# A helical minibinder against a DUF2092 domain-containing protein

The starting design is a 94-residue minibinder that lays its second and third helices against a DUF2092 domain-containing protein.

Target: MKVFAFAWALVLPFCAFAQTPQPEAKDPTAILILDQMADVIGDLESCSFSLETSHDVMDQDHGFLKNYAYEKVYLDGPNKLMVEIKGTKGKRGFWYNGSELDYYSYKENNYVSIPAPASTLAMIDSINAKYDITFPAADFFYPSLTDDIIEAFDSIQFVGKRMVDGQECFLIKTSNAKMDMLLYVANDAYRLPKRHVIKYKEKNGKQYEATFSDWQLNPNIPNAIFEFKAPASARQISIQAKK

Starting binder: MRYRRRRRSPEEVEELLELAEEAAEDLLAKLEELEEYMEDDDEIDEEYEDKAEIIRGYFRFLEKIIEKYEDDDEIDGERLERYIHIARRLLERY

Predicted starting complex, target first:
Amino acid sequence: MKVFAFAWALVLPFCAFAQTPQPEAKDPTAILILDQMADVIGDLESCSFSLETSHDVMDQDHGFLKNYAYEKVYLDGPNKLMVEIKGTKGKRGFWYNGSELDYYSYKENNYVSIPAPASTLAMIDSINAKYDITFPAADFFYPSLTDDIIEAFDSIQFVGKRMVDGQECFLIKTSNAKMDMLLYVANDAYRLPKRHVIKYKEKNGKQYEATFSDWQLNPNIPNAIFEFKAPASARQISIQAKK
Amino acid sequence: MRYRRRRRSPEEVEELLELAEEAAEDLLAKLEELEEYMEDDDEIDEEYEDKAEIIRGYFRFLEKIIEKYEDDDEIDGERLERYIHIARRLLERY
């Protein structure tokens, strides 16, 4: 006889197991805070903010070093992004206007122009898949943010309240086999992200940190911010796609 | 598209909206209960203040979501179900 009777019996043990109280791995208080944050960001027509970031890099000769960057981000509608970066490689920029992503290095005086999908989130996905380029704060702008966190992490904890740069925040900690994540969400009516920390569990234990500041909600942003015009002396270069 | 949308029957959407409204009413009732306790106690426990703050926040959030559905033609039904579920789990804890 086939497994049909066993499948029914397996359902019964599963239901009985579900009736036994278990400590919650995914804290509903943390999830509600994530939903509040995602809702506020999802309602924005435009915004700008600053990021102060750090991430660990391995140097063959000197071990772990820490790279710092300061970033200014502008978003408008579903289809415009500008990122200005001041970091260890000098000042750089990304401009996305709804059809094209441009990258410019002020230090090297070179640029890349790449055709891109018609929306910012599709562009971010496409550029990551093709070129392994990431935009550090981009995850916060996906409508599926909370769903993605629930799916990606085995543990989601509400830790409590913590001060970050004079701002009281809710602290959420998530964990899976690959990383621990700390997320600080402002404890005010705006529920905006304040700090994001990732501690990778791979050997080496690399860390990433981003701190948000200077949020502007629904500002008028001139279209020119999102258009790149190469200097006459700039050299156009190409970028290698991922295998 | 900017959003993920799931199609559900009109009957399923109406049922979810009713469940969301009921969850919001229960959150409000819980908030009023917590606020009444705090008014009757000579010493206010910070834990009760934190609980009330969390409940109030999610009540306002769920009311906003319900209003969006009434003003817009679609909302993600799977996400609405999660909002209702989380509200119910929160009510069980507090």
């Amino acid at each position: 006889m086939k497994v049909f009777a066993f499948a029914w019996a397996l359902v019964l043990p599963f239901c009985a197991f579900a009736q036994t109280p278990q400590p919650e791995a995914k804290d509903p208080t943390a999830i509600l805070i994530l939903d509040q944050m995602a809702d506020v960001i999802g309602d924005l027509e435009s915004c700008s903010f600053s990021l102060e970031t750090s991430h660990d890099v391995m140097d063959q000769d000197h071990g772990f070093l820490k790279n710092y960057a300061y970033e200014k981000v502008y978003l408008d509608g579903p289809n415009k992004l500008m990122v200005e970066i001041k970091g260890t490689k000098g000042k750089r920029g990304f401009w996305y206007n709804g059809s094209e992503l441009d990258y410019y290095s002020y230090k090297e005086n070179n640029y890349v122009s790449i055709p891109a999908p018609a929306s910012t989130l599709a562009m971010i996905d496409s550029i990551n898949a093709k070129y392994d380029i990431t935009f550090p704060a981009a995850d916060f702008f996906y409508p599926s943010l909370t769903d993605d966190i629930i799916e990606a992490f085995d543990s989601i904890q509400f830790v409590g309240k913590r001060m970050v740069d004079g701002q009281e925040c809710f602290l959420i900690k998530t964990s899976n086999a690959k990383m621990d994540m700390l997320l600080y969400v402002a404890n005010d009516a705006y529920r905006l992200p304040k700090r994001h920390v990732i501690k990778y569990k791979e050997k080496n234990g690399k860390q990433y940190e981003a701190t948000f500041s200077d949020w502007q909600l629904n500002p008028n942003i001139p279209n020119a911010i999102f258009e790149f015009k190469a200097p006459a002396s700039a050299r156009q270069i190409s970028i290698q796609a991922k295998k | 598209m900017r959003y993920r949308r799931r199609r559900r029957s009109p009957e399923e959407v109406e049922e979810l909206l009713e469940l969301a409204e009921e969850a919001a009413e229960d959150l409000l009732a819980k908030l009023e209960e917590l606020e009444e306790y705090m008014e009757d106690d000579d010493e206010i426990d910070e834990e009760y203040e934190d609980k009330a703050e969390i409940i109030r926040g999610y009540f306002r959030f769920l009311e906003k979501i319900i209003e969006k559905y009434e003003d817009d033609d679609e909302i993600d039904g799977e996400r609405l179900e999660r909002y209702i579920h989380i509200a119910r789990r929160l009510l069980e804890r507090y």

All structures and binding changes here are computational predictions, not measurements.

The binder's Ile54, Tyr58, Ile86 and Leu90 cover a largely nonpolar patch formed by target Pro28, Thr29, Ile31 and Leu32. Beside it, the target's acidic Asp35, Asp39, Asp43 and Asp147 meet the binder's Lys64, Lys68, Arg79 and Arg82. Elsewhere the charges reverse, and binder Asp50 and Glu53 pair with target Lys161.

Each mutant carries substitutions in the binder and is compared with the template, the best design so far.

## Tyr58Lys

The Tyr58Lys mutant's engagement with the target likely fades sharply. The helix 2 tyrosine rests against target Leu32, whereas the mutant cannot be placed reliably. Burying a charge against leucine is a plausible cause.

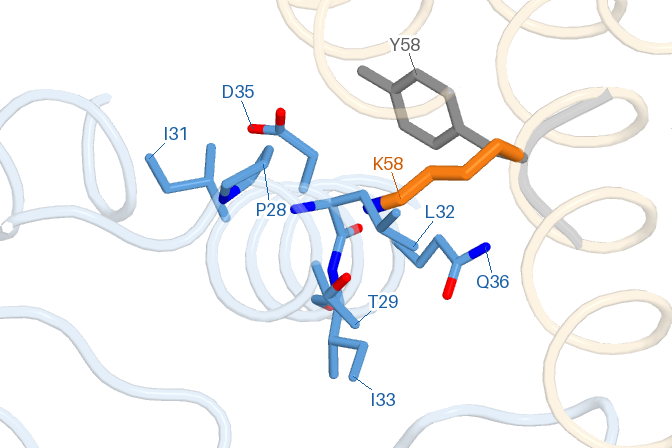
Tyr58Lys on the earlier pose, with the old side chain gray, the new one orange and target residues, including Leu32, blue. The close-ups each come from a single predicted structure, whose polar contacts are dashed; the text counts only contacts that most of the models share.

## Phe61Lys

Checked in silico, Phe61Lys looks like a downgrade. The helix 2 ring lies across target Asp35, Gln36 and Asp39. Lysine forms a salt bridge to Asp39, but the binder shifts and its Lys64 and Lys68 lose theirs to that residue. The new charge seems to displace existing pairs while sacrificing packing.

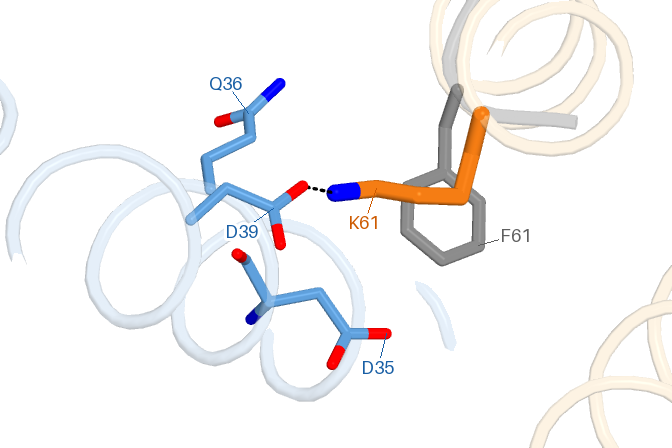
Phe61Lys with target Asp35, Gln36 and Asp39, the old binder overlaid on the new pose.

## Arg79Met

Carrying Arg79Met, the binder is predicted to bind more strongly than the template. This helix 3 position gives up a salt bridge to target Asp147 and a hydrogen bond to the backbone of target Pro143, which methionine only grazes. Binder Arg5 picks up Asp147, perhaps making Arg79 dispensable. This mutant becomes the template.

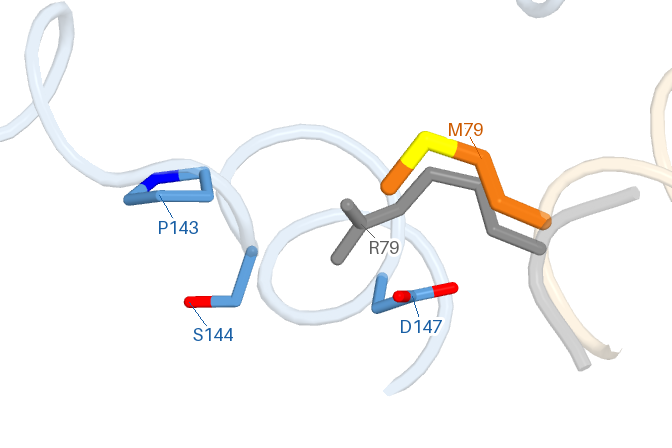
Arg79Met with target Pro143, Ser144 and Asp147.

## Met1Glu and Arg93Glu

Met1Glu with Arg93Glu is computed to be unfavorable for binding. Position 1 has little contact either way. On helix 3, Glu93 replaces a salt bridge to target Asp27 with a like charge, suggesting repulsion, though the two substitutions are not separated.

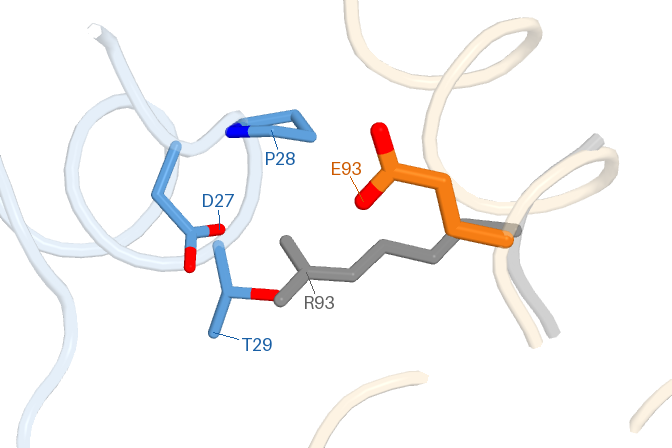
Arg93Glu with target Asp27, Pro28 and Thr29.

## Arg2His, Asp50Glu and Tyr94Phe

Together, Arg2His, Asp50Glu and Tyr94Phe appear to impair modelled binding severely. In the template, Arg2 pairs with target Asp148, Asp50 pairs with target Lys161, and Tyr94 hydrogen-bonds to target Thr29. No dependable complex emerges to show which change matters.

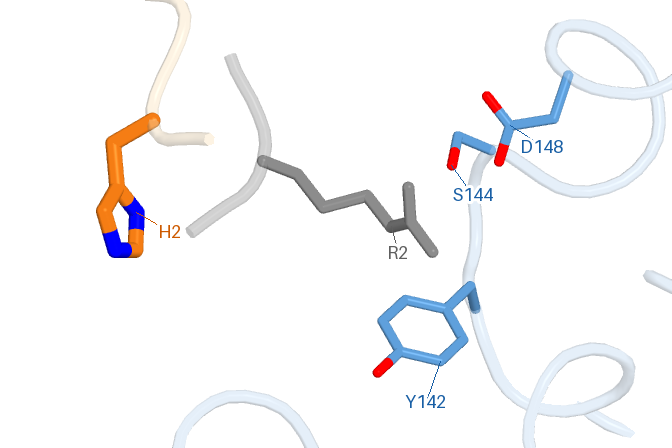
Arg2His on the earlier pose, with target Tyr142, Ser144 and Asp148.

## Leu90Tyr

With Leu90Tyr, predicted engagement falls steeply. Leu90 on helix 3 sits against target Leu32, and the mutant finds no convincing placement. The larger ring may not fit this closely packed patch.

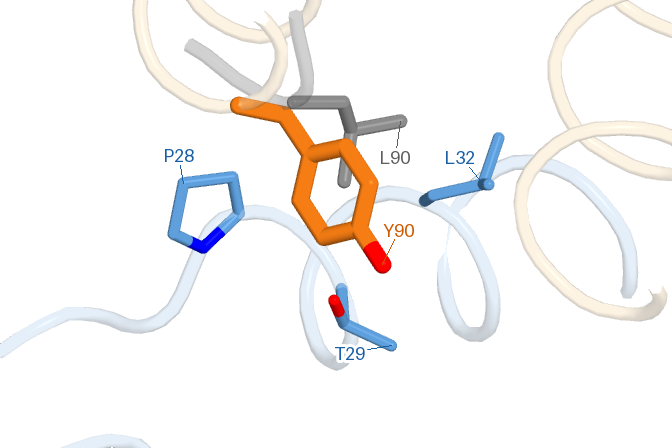
Leu90Tyr with target Pro28, Thr29 and Leu32.

## Arg2Phe, Lys68Arg and Arg82Val

In silico, Arg2Phe, Lys68Arg and Arg82Val look like a major downgrade. All three original residues form salt bridges, and the mutant's placement is uncertain. Valine cannot reproduce the links from Arg82 to target Asp35 and Asp147, a plausible but unisolated cause.

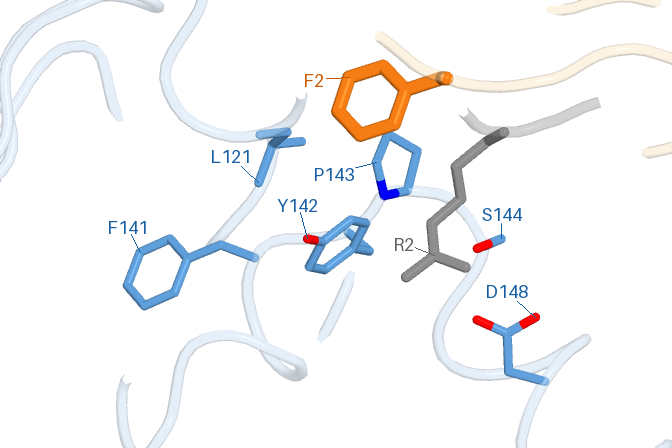
Arg2Phe on the earlier pose, near target Tyr142, Pro143 and Asp148.

## Arg2Lys, Arg5Gly and Ile86Lys

Carrying Arg2Lys, Arg5Gly and Ile86Lys, the binder is expected to bind far more weakly, with no reliable pose. Glycine cannot keep Arg5's bridge to target Asp147, and lysine puts a charge where Ile86 covers target Pro28, Ile31 and Leu32. Either could be costly.

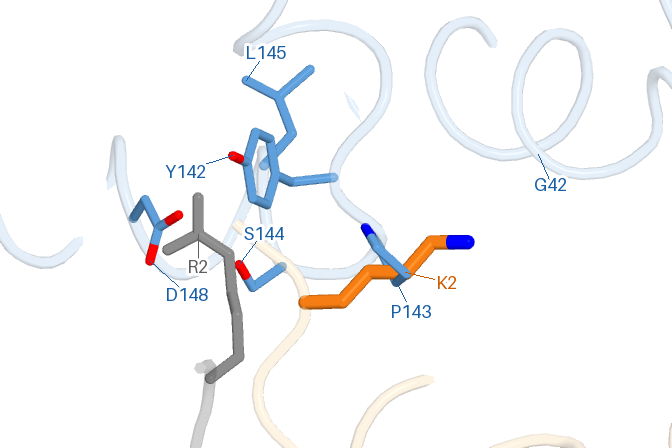
Arg2Lys on the earlier pose, near target Tyr142, Ser144 and Asp148.

## Arg2Ile, Asp50Glu and Tyr83Phe

The combination of Arg2Ile, Asp50Glu and Tyr83Phe is predicted to be highly unfavorable. It removes the charge facing target Asp148, lengthens the acid facing target Lys161 and strips the hydroxyl from a ring lying on target Asp35. Without a trustworthy pose, the cause stays open.

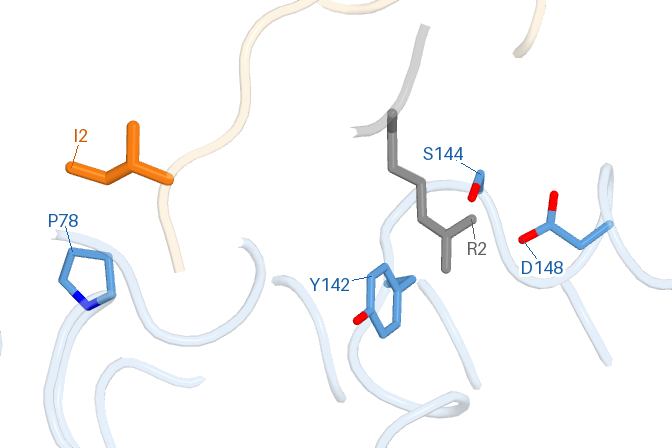
Arg2Ile on the earlier pose, near target Tyr142, Ser144 and Asp148.

## Arg93Gln

Arg93Gln appears to impair computed binding greatly. Glutamine touches target Pro28 but loses the salt bridge to target Asp27, and binder Arg5 releases target Asp147. Both replacements at position 93 suggest that arginine is useful there, although charge does not explain why this mutant fares worse than the one containing glutamate.

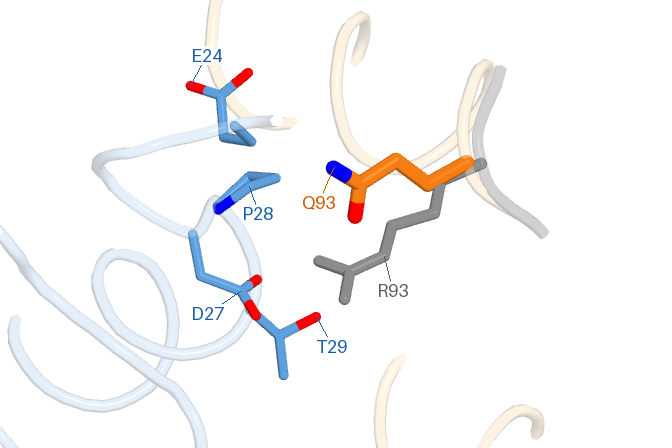
Arg93Gln with target Glu24, Asp27, Pro28 and Thr29.

## Tyr58Phe and Arg89Gln

With Tyr58Phe and Arg89Gln, predicted engagement intensifies. Phe58 keeps the contact with target Leu32, which binder Phe61 joins as Leu90 eases away. Gln89 stays on target Pro28 without the bridge to target Glu24. Shedding a hydroxyl may suit the nonpolar patch, but neither substitution is tested alone. Both enter the template.

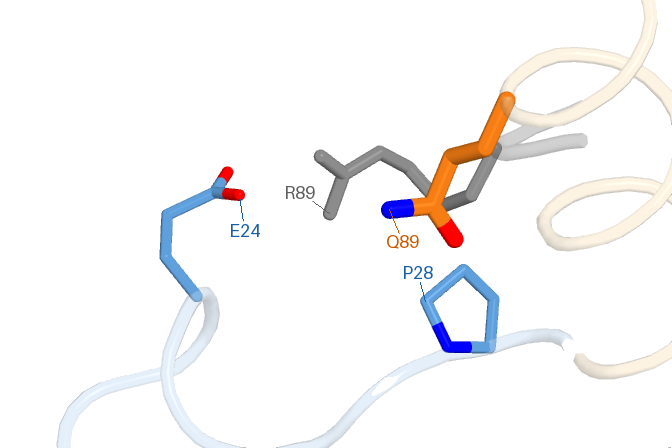
Arg89Gln with target Glu24 and Pro28.

## Tyr3His, Gly57Asn and Leu90Tyr

Modelled together, Tyr3His, Gly57Asn and Leu90Tyr look like a large downgrade. Each gains hydrogen bonding: His3 to target Asp148 and Glu151, Asn57 to target Gln36, and Tyr90 to target Thr29. However, binder Ile54 leaves target Phe170 and binder Glu53 loses target Asn187, so added bulk may unseat helix 2.

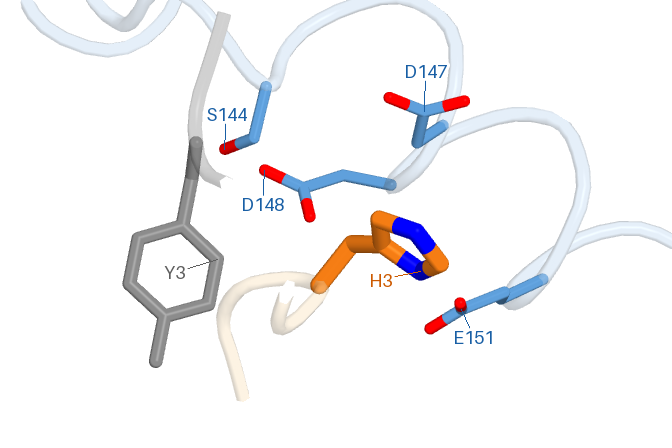
Tyr3His with target Asp147, Asp148 and Glu151, the old binder overlaid on the new pose.

## Met1Ile, Glu53Gln and Lys68Val

Carrying Met1Ile, Glu53Gln and Lys68Val, the binder forms a weaker predicted interaction than the template. Gln53 keeps a hydrogen bond to target Asn187 but loses the bridge to target Lys161, while Val68 abandons target Asp39 and Asp43. Lost charge pairing along helix 2 probably contributes.

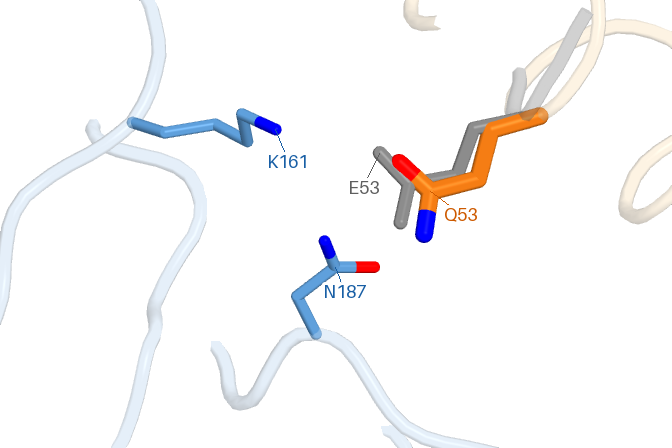
Glu53Gln with target Lys161 and Asn187.

## Met1Gly, Asp50Leu and Lys68Arg

The set Met1Gly, Asp50Leu and Lys68Arg is computed to be favorable for binding. Leu50 trades a salt bridge for packing against Phe158 and Lys161 on the target's strand surface. Arg68 retains only target Asp39, and Gly1 makes no lasting contact. The new nonpolar contact may explain the gain, but it is not isolated. All three enter the template.

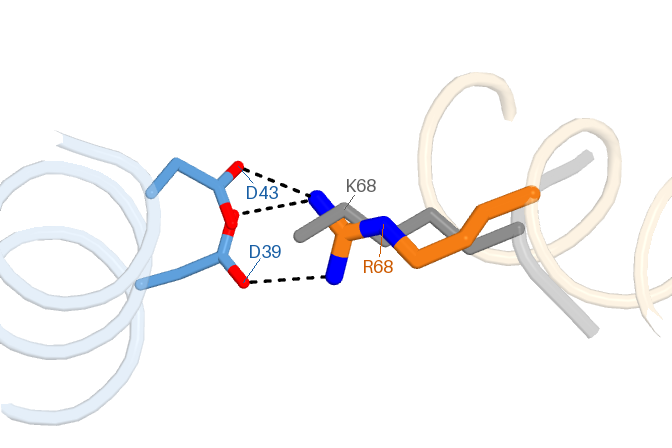
Lys68Arg with target Asp39 and Asp43.

## Arg2His and Arg68Lys

Arg2His with Arg68Lys appears to leave predicted binding about the same. Position 2 is now off the interface with either residue. Binder Lys68 and Lys64 regain target Asp43 without evident benefit, suggesting that either positive residue serves at 68. The template is kept.

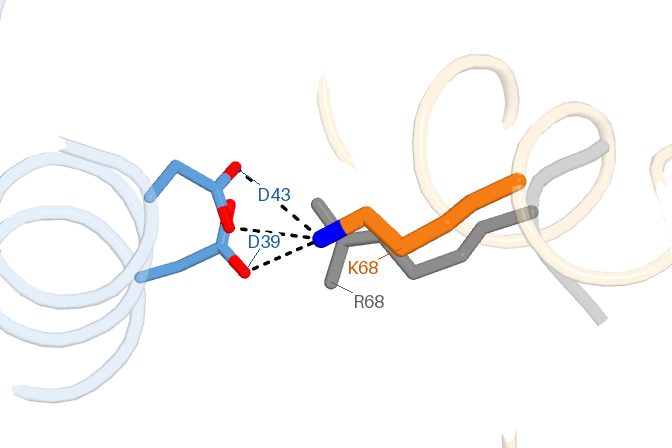
Arg68Lys with target Asp39 and Asp43.

## Gly57Asn and Arg68Lys

With Gly57Asn and Arg68Lys, modelled engagement fades. Asn57 hydrogen-bonds to target Gln36 and Arg191, binder Ile54 moves from target Phe170 to Phe158, and Lys68 takes target Asp43 in place of Asp39. Since lysine seems tolerated in the preceding mutant, crowding at 57 is the likelier cause.

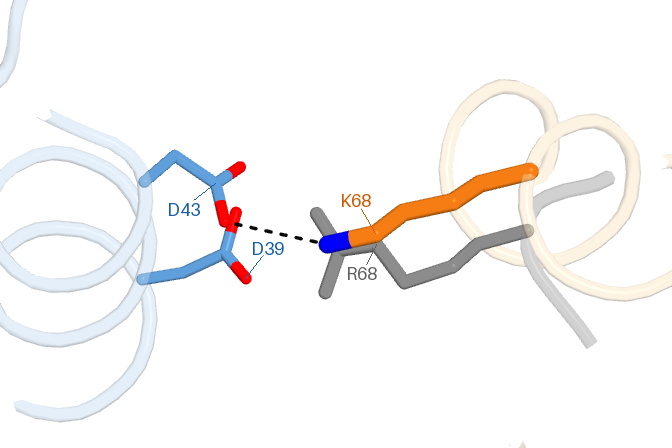
Arg68Lys in this mutant, beside target Asp39 and Asp43.

## Tyr3His and Ile65Leu

Checked in silico, Tyr3His with Ile65Leu looks like a severe downgrade. Position 3 loses its packing against target Ser144, and position 65 its faint touch on target Asp39. Binder Ile86 and Leu90 also withdraw from target Leu32 and Pro28, respectively. The small local changes do not readily explain so large a loss.

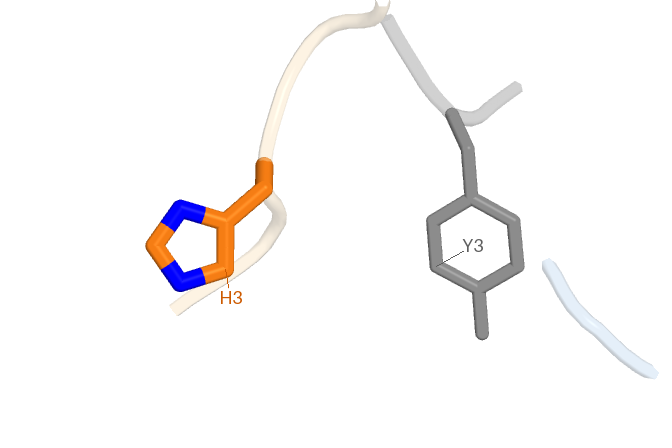
Tyr3His with the old binder overlaid on the new pose and no target residue close enough to draw.

## The resulting design

The best design carries Met1Gly, Asp50Leu, Tyr58Phe, Lys68Arg, Arg79Met and Arg89Gln. Its interface is modelled with confidence, and its predicted binding is far better than that of the starting design.

Final binder: GRYRRRRRSPEEVEELLELAEEAAEDLLAKLEELEEYMEDDDEIDEEYELKAEIIRGFFRFLEKIIERYEDDDEIDGEMLERYIHIARQLLERY

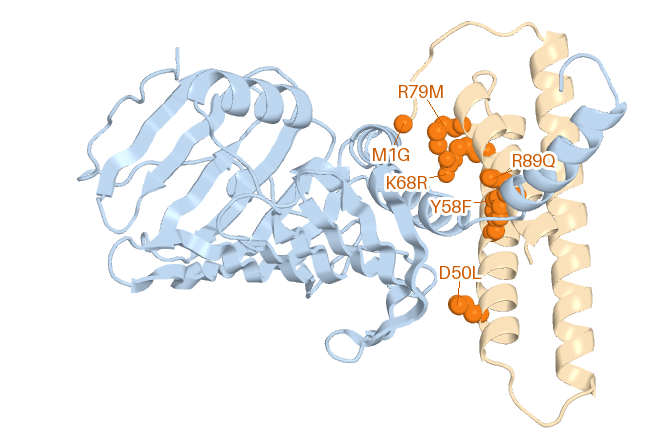
The final complex, with the target pale blue, the binder pale orange and the substituted side chains as orange spheres.

## What this target wants from a binder

The predictions favor a nonpolar core over target Pro28 to Leu32, with aromatic rings at binder positions 58 and 61 and aliphatic side chains at 54, 86 and 90. Glycine seems to suit 57, and leucine at 50 extends the packing to target Phe158.

Around this core, they favor positive residues at 64 and 68 facing target Asp39, Arg82 facing target Asp35 and Asp147, and Arg93 near target Glu24 or Asp27. Glu53 opposite target Lys161 and Tyr3 also seem worth keeping. Support for most of these outer positions comes from contacts or combined substitutions. Not every salt bridge is needed, as methionine is preferred to arginine at 79.

The predictions argue against lysine in the core, added bulk at 57 or 90, and gaining polar contacts at the expense of established packing.